A phenylalanine on a loop of the target, a Rieske domain-containing protein from Pseudomonadota, meets both the heavy chain (HC) and the light chain (LC) of the starting antibody Fv.

Target: MSFERGIVLAQLDALQDPGALVVVPHPDEPFASILLTRKGDRIAAFRNKCPHAGYPLQRSDGRVMVQEGRYIVCAAHGASFGIEDGRCAGGPCNNGDALERIAIVVRDGVVRVA

Starting design: VH: QVQLQHSGGGLEQPGGSLRISCAASGFTLSNVYMSWVRQAPGKGLQWVSTIKTSNGQTHYADSVRGRFTVSRDTSKNMVYLQMNSLRVEDTALYYCVKWDARDVFWGQGTLVTVSS VL: DIQMTQSPATLSVSPGETVTLSCRASQSVEQYLAWYRHKAGQAPMILVSGASNRASGAPARFSGSGYGTEFTLTITSLQSEDFAVYYCLQYKKVSLTFGQGTKVEVK

Predicted complex (target, then binder):
């Protein structure tokens, strides 16, 4: 499912730095979720679907594992992705695999789908 | 191992109230969806309500909206269905259902009978 | 609401046969599709979740496939306990919906 332009994803100050946050823009559709990442001034968004097996990346408690402030680690099988670019960095993912990027804009402290 | 234990079923009159419960073990009510699903005698399965355990957000089938309330107590690992203004057509075996992206698991059910 | 349609409504077969049941969704549910076996007087038994992931405790003779709107459940070498009603369920949305069931009965 594609996400409508302008949907509010988060307030910027809800993202830890460095950090990651999973949001569900449509409450009726629990698995159409977006992974937001932050490192410094760089804010990114990705479809919350691990390319290895298609599972959401967060742990069962809803938290996203961030390793060394640099990597997002998929809770299912341990694949890791760069926090800024979403590219496979290790584990059971192939070279060239990446999280699907979602275009965003940050304006007035609010992260929205672009 | 995941277990969903029901309690609170029984006999009630039309217009009465009843609360049924589902005690979860083998997982925590922190980031799953819990649903109530019922089956009337001789009928198919019917969705009743869903609660998102992380924030308590609820959803209801039209046939029960305004009469039933789903809730959870994460400290006790419990899900509840408060059933008010009961009708004869609410007679059914009620199941709690745990689900997330990977798995769906059913409890054994508890019988609710509504009759004069 | 996502409507789930199962076919056939009834299937008459002999023990040991291989059967395939179908479930169609009115709109894409991606992989968020589950199959159950339900025998009178017993709780529903989960067989498959995620369209193709056989549930823990489900016999190996059950397999699921599909993505989007078209799904199948295959039962190889039918056993006596398999004469029952089978349901599909979508859980892509929080308002769960169920197929009307396929009754598998002895020929």
């Amino acid at each position: 499912m594609s996400f409508e332009r302008g949907i509010v994803l988060a307030q910027l100050d809800a993202l830890q730095d460095p950090g990651a946050l999973v949001v569900v823009p449509h409450p009726d559709e629990p698995f159409a979720s977006i992974l937001l990442t932050r490192k410094g001034d760089r804010i990114a968004a990705f479809r919350n679907k691990c390319p290895h097996a298609g599972y959401p990346l967060q742990r069962s408690d809803g938290r996203v594992m961030v390793q060394e402030g640099r990597y997002i680690v998929c809770a299912a099988h341990g694949a890791s992705f760069g926090i800024e670019d979403g590219r496979c960095a290790g584990g059971p993912c192939n070279n060239g695999d990446a999280l699907e990027r979602i275009a965003i804009v940050v304006r007035d402290g609010v992260v929205r789908v672009a | 191992q995941v277990q969903l234990q029901h309690s609170g079923g029984g006999l009630e009159q039309p217009g009465g109230s009843l609360r049924i419960s589902c005690a979860a073990s083998g997982f925590t009510l922190s980031n799953v969806y819990m649903s109530w699903v019922r089956q009337a005698p001789g009928k198919g399965l019917q969705w009743v309500s869903t609660i998102k355990t992380s924030n308590g957000q609820t959803h209801y089938a039209d046939s029960v909206r305004g009469r039933f309330t789903v809730s959870r107590d994460t400290s006790k690992n419990m899900v509840y269905l408060q059933m008010n203004s009961l009708r004869v057509e609410d007679t059914a075996l009620y199941y709690c259902v745990k689900w997330d992206a990977r798995d769906v698991f059913w409890g054994q059910g508890t019988l609710v009978t509504v009759s004069s | 609401d996502i409507q789930m349609t199962q076919s056939p409504a009834t299937l008459s077969v002999s023990p040991g046969e291989t059967v395939t049941l179908s479930c169609r969704a009115s709109q894409s549910v991606e992989q968020y599709l589950a199959w159950y076996r339900h025998k009178a007087g017993q709780a529903p038994m989960i067989l498959v979740s995620g369209a193709s992931n056989r549930a823990s405790g489900a016999p190996a003779r059950f397999s699921g496939s599909g993505y989007g709107t078209e799904f199948t459940l295959t039962i190889t070498s039918l056993q006596s306990e398999d004469f029952a009603v089978y349901y599909c369920l979508q859980y892509k949305k929080v308002s769960l919906t169920f197929g009307q069931g396929t009754k598998v009965e002895v020929k």

All structures and outcomes here are inferred from computational predictions, not measured. Numbering runs sequentially along each chain, and residues without an HC or LC label belong to the target. Each candidate is made from the template, the best design so far.

## Candidate 1

Problem: Characterise the effect of HC A101F and HC R102F, in CDR-H3, on binding.

Solution: Favourable: predicted binding improves, and this becomes the template. HC Phe101 keeps alanine's contacts with Phe31 and Pro56 and adds Tyr55, while HC Phe102 keeps arginine's contact with Tyr55 and adds Pro56. Aromatic side chains seem to suit this patch of rings, though neither replacement can be credited alone.

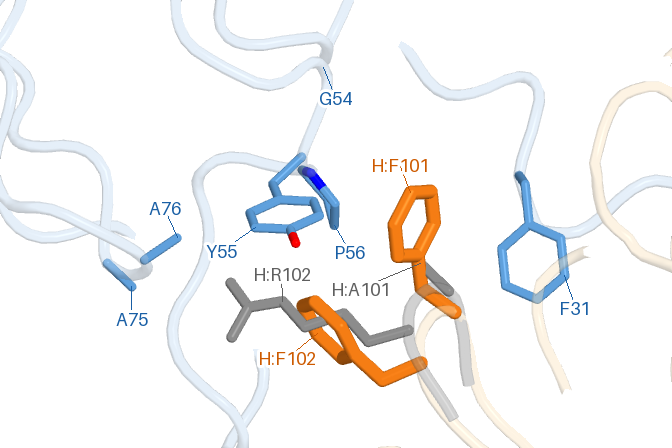
HC A101F and HC R102F, old side chains gray and new orange, with target Phe31, Tyr55 and Pro56 in blue. Here and below, any dashes link polar atoms that lie close in one sampled model; the text counts only contacts that most of the models share.

## Candidate 2

Problem: How would you describe the impact of HC F102Y with LC Y91F, in CDR-L3?

Solution: Negative, by prediction, so the template stays. HC Tyr102 keeps Tyr55 but loses Pro56, while LC position 91 touches Phe31 with either ring. The added hydroxyl may fit poorly, or the removed one may matter.

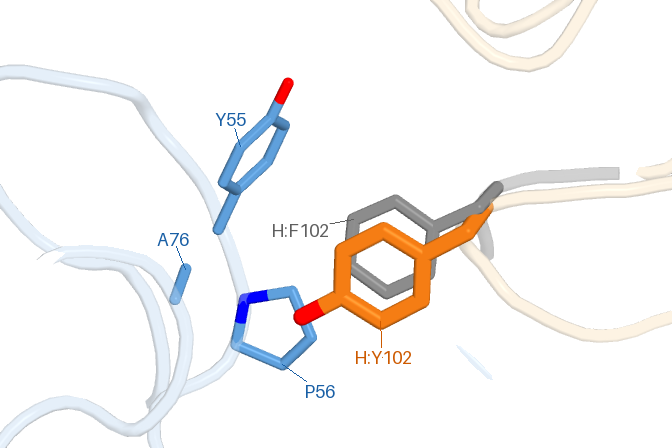
HC F102Y with target Tyr55, Pro56 and Ala76.

## Candidate 3

Problem: Does LC Y91H make the association less stable?

Solution: Yes, the modelled association is much less stable, and the replacement is dropped. Histidine still touches Phe31, but its smaller, more polar ring may be a poorer partner than tyrosine's.

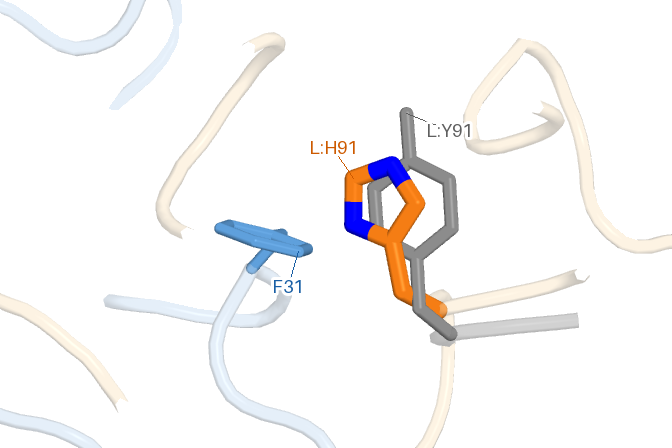
LC Y91H with target Phe31.

## Candidate 4

Problem: Would HC K52E, in CDR-H2, hurt how this binder sticks?

Solution: Yes, it is predicted to hurt badly, so lysine stays. HC Lys52 only grazes Val24, and glutamate makes no consistent contact. The charge reversal may matter, but the contacts do not explain the loss.

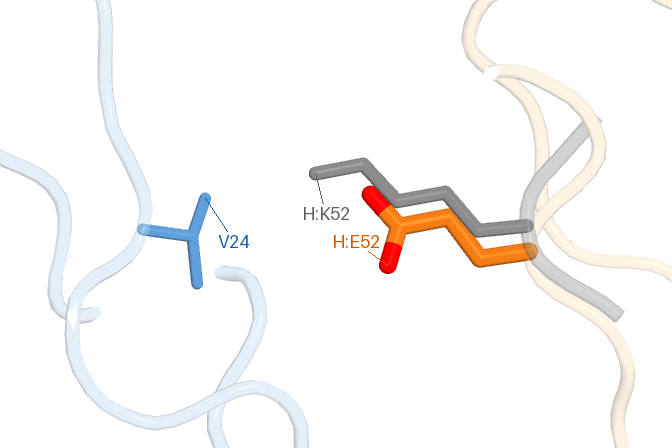
HC K52E with target Val24.

## Candidate 5

Problem: Characterise the effect of LC V94A, in CDR-L3.

Solution: Unfavourable: predicted binding suffers greatly, and valine stays. Alanine preserves the packing and backbone-to-backbone hydrogen bond with Asp28 but no longer reaches Pro30. Valine's branched side chain probably matters for covering that proline.

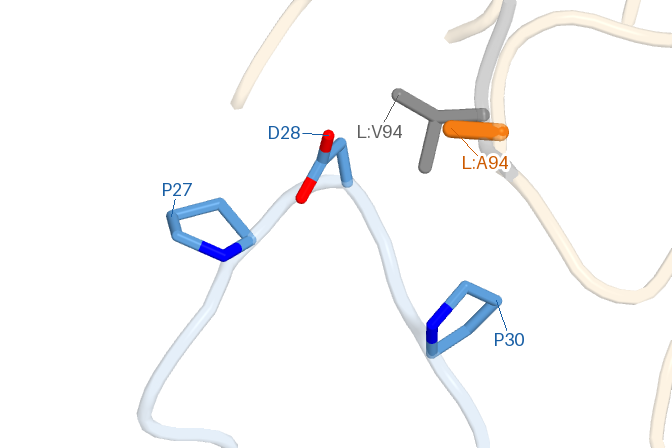
LC V94A with target Pro27, Asp28 and Pro30.

## Candidate 6

Problem: How would you describe the impact of HC Y33V, in CDR-H1?

Solution: Strongly negative, as computed, so tyrosine stays. Valine still touches Pro30, but HC Gln57 and HC His59 lose Pro27, and HC Asn31 loses Gly62. New LC hydrogen bonds to Lys49 and the Phe31 backbone, plus a salt bridge to Asp28, do not compensate. The large ring may help seat the HC.

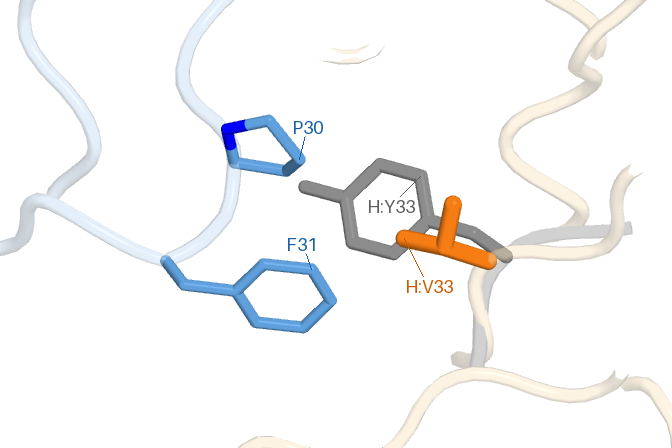
HC Y33V with target Pro30 and Phe31.

## Candidate 7

Problem: Does LC K92W, in CDR-L3, make the association less stable?

Solution: No, it is predicted to become more stable, giving a new template. Lysine only brushes the loop from Asp28 to Phe31, whereas tryptophan lies against Met1, Phe31 and Ala32, plausibly burying more nonpolar surface. Elsewhere, LC Glu30 gains salt bridges with Arg47 and Lys49, and HC Asn31 trades contacts with Asp61 and Gly62 for a hydrogen bond to the Ser60 backbone.

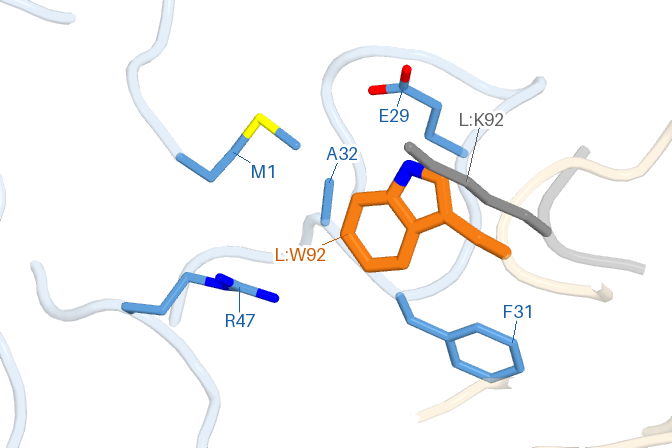
LC K92W with target Met1, Phe31, Ala32 and Arg47.

## Candidate 8

Problem: Would HC F102W with LC Q31N, in CDR-L1, hurt binding?

Solution: Yes, the pair is expected to hurt, and neither is kept. HC Trp102 retains Tyr55 and adds Ala76. LC Gln31 hydrogen-bonds to the Gly54 backbone, but the shorter asparagine bonds to Lys49 instead, which loses its bond to framework residue LC Tyr67. Either the extra bulk or the rearranged bonds could be responsible.

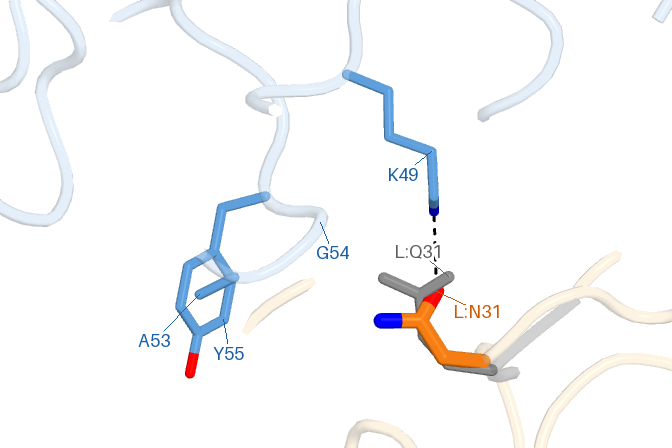
LC Q31N with target Lys49, Ala53 and Gly54.

## Candidate 9

Problem: Characterise the effect of HC F102Y with LC Y32R, in CDR-L1.

Solution: Unfavourable: modelled binding suffers, and the template stands. The positions keep their respective partners, Tyr55 and Phe31, but LC Gln31 loses its bond to Gly54. A charge beside Phe31 may be costly, although the HC replacement could also contribute.

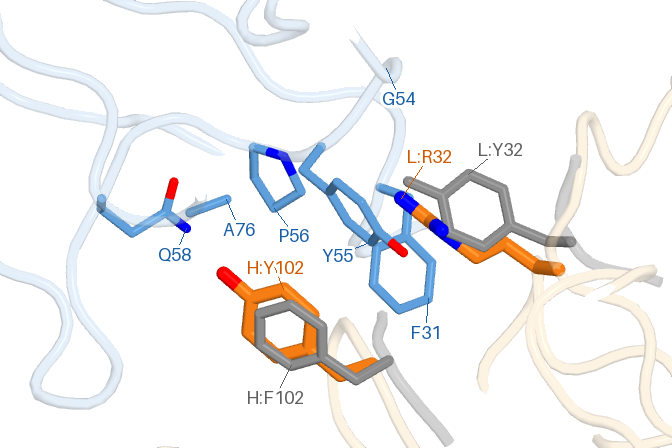
LC Y32R and HC F102Y with target Phe31, Gly54 and Tyr55.

## Candidate 10

Problem: How would you describe the impact of HC S54A, in CDR-H2?

Solution: Negligible, by prediction, so the template is unchanged. Neither serine nor alanine makes lasting contact with the target, which probably makes the hydroxyl dispensable.

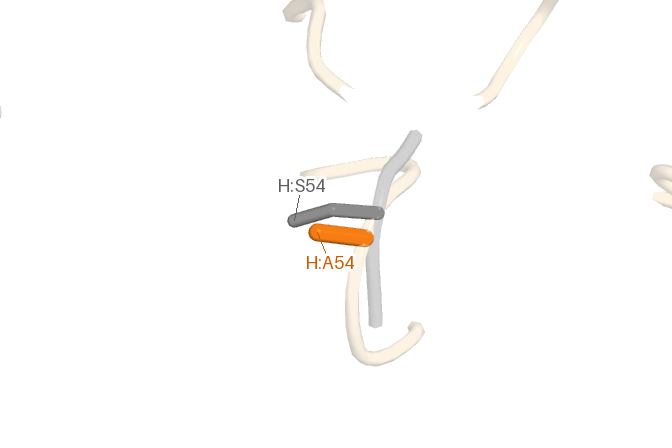
HC S54A, with no target residue near enough to draw.

## Candidate 11

Problem: Do HC F101V and LC W92L make the association less stable?

Solution: Yes, computed stability falls sharply, and both aromatics stay. HC Val101 keeps Phe31 and Pro56 but loses Tyr55. LC Leu92 merely skims Met1 and the Phe31 loop, and the salt bridge from LC Glu30 to Arg47 disappears. Hydrophobicity without reach seems insufficient, though the two effects cannot be separated.

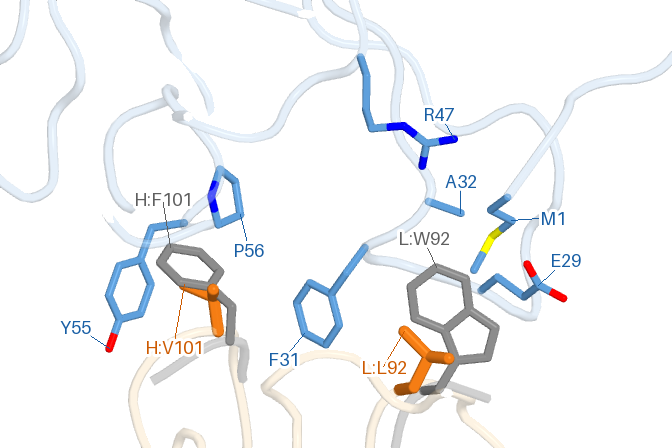
LC W92L and HC F101V with target Met1, Phe31, Tyr55 and Pro56.

## Candidate 12

Problem: Would LC Y32L hurt how this binder sticks?

Solution: No, it is actually predicted to help, and leucine joins the template. Like tyrosine, it rests against Phe31, while the LC Gln31 hydrogen bond moves from the backbone of Gly54 to that of Ala53. A compact nonpolar side chain may let CDR-L1 settle more comfortably.

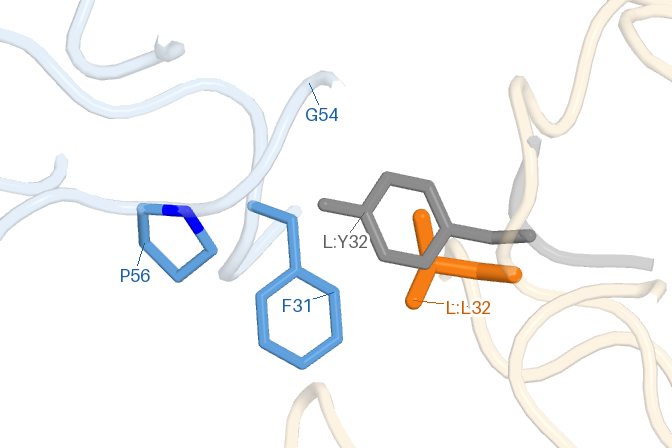
LC Y32L with target Phe31, Gly54 and Pro56.

## Candidate 13

Problem: Characterise the effect of HC W99L, in CDR-H3, with LC Q31K.

Solution: Unfavourable: predicted binding suffers greatly, and both are discarded. HC Trp99 covers Pro30 and Phe31, whereas leucine hardly reaches Phe31. LC Lys31 loses the bond to Ala53. HC contacts with Ser60, Asp28 and Tyr55 also go, while LC Trp92 gains Glu29, suggesting a wider shift that either replacement could cause.

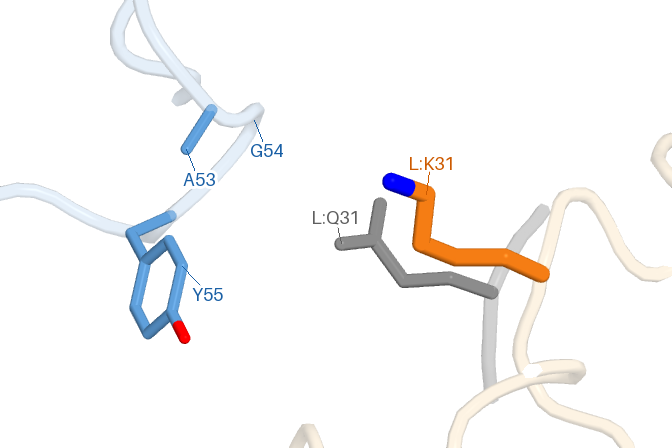
LC Q31K with target Ala53, Gly54 and Tyr55.

## Candidate 14

Problem: How would you describe the impact of LC Y91F alone?

Solution: Negligible, as modelled, so tyrosine stays. Contact with Phe31 becomes faint, yet the hydroxyl appears unnecessary. This points toward HC F102Y as the liability in candidate 2, although the template has since changed.

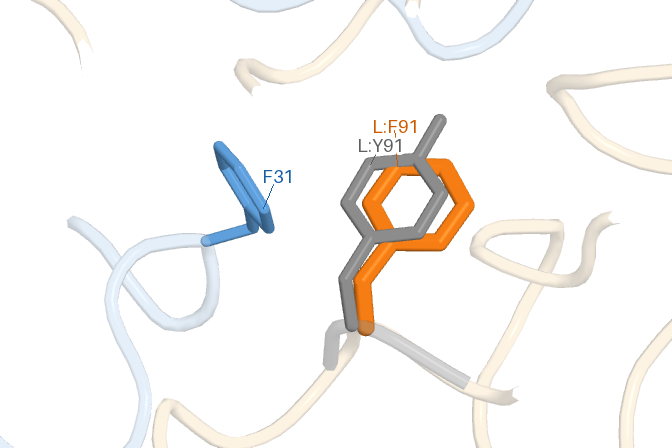
LC Y91F with target Phe31.

## Candidate 15

Problem: Does HC N31R, in CDR-H1, make the association less stable?

Solution: No, predicted stability is about the same, and asparagine stays. Arginine gives up the hydrogen bond to the Ser60 backbone and rests against Asp61, perhaps an even trade.

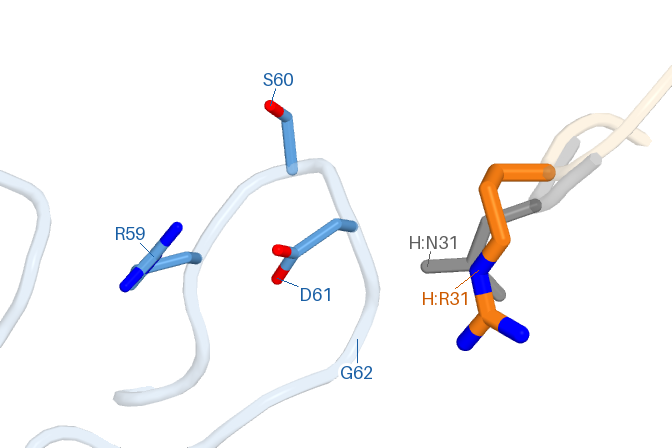
HC N31R with target Ser60 and Asp61.

## What this target wants

The best design is candidate 12, which carries HC A101F, HC R102F, LC K92W and LC Y32L. It is predicted to bind far better than the start, with a confidently modelled interface.

Final design: VH: QVQLQHSGGGLEQPGGSLRISCAASGFTLSNVYMSWVRQAPGKGLQWVSTIKTSNGQTHYADSVRGRFTVSRDTSKNMVYLQMNSLRVEDTALYYCVKWDFFDVFWGQGTLVTVSS VL: DIQMTQSPATLSVSPGETVTLSCRASQSVEQLLAWYRHKAGQAPMILVSGASNRASGAPARFSGSGYGTEFTLTITSLQSEDFAVYYCLQYWKVSLTFGQGTKVEVK

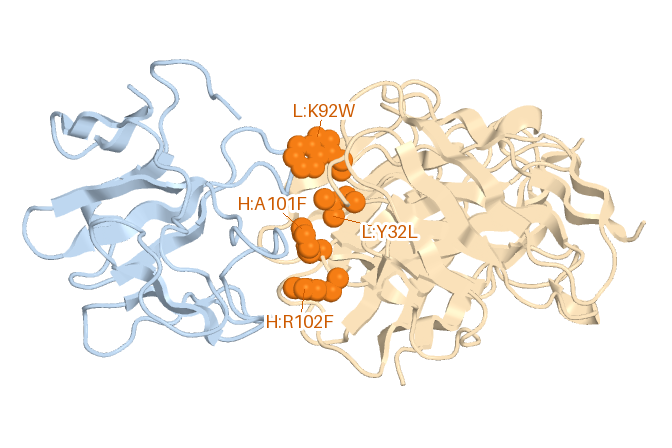
The final complex, target pale blue and binder pale orange, with replaced side chains as orange spheres.

The predictions favour surrounding Phe31 with largely nonpolar side chains: aromatic HC Trp99, HC Phe101 and LC Trp92, compact LC Leu32, and tyrosine or phenylalanine at LC position 91. They also favour phenylalanines at HC positions 101 and 102 against Tyr55, and HC Tyr33 and LC Val94 against Pro30. Around this core, acidic LC Glu30 pairs with Arg47 and Lys49, and LC Gln31 hydrogen-bonds to the target backbone.

HC positions 31 and 54 tolerate the replacements tried. The predictions argue against shrinking the partners of Pro30, histidine at LC position 91 and glutamate at HC position 52. On evidence from paired replacements only, they also disfavour smaller aliphatic residues at HC positions 99 and 101 or LC position 92, tyrosine or tryptophan at HC position 102, asparagine or lysine at LC position 31, and arginine at LC position 32.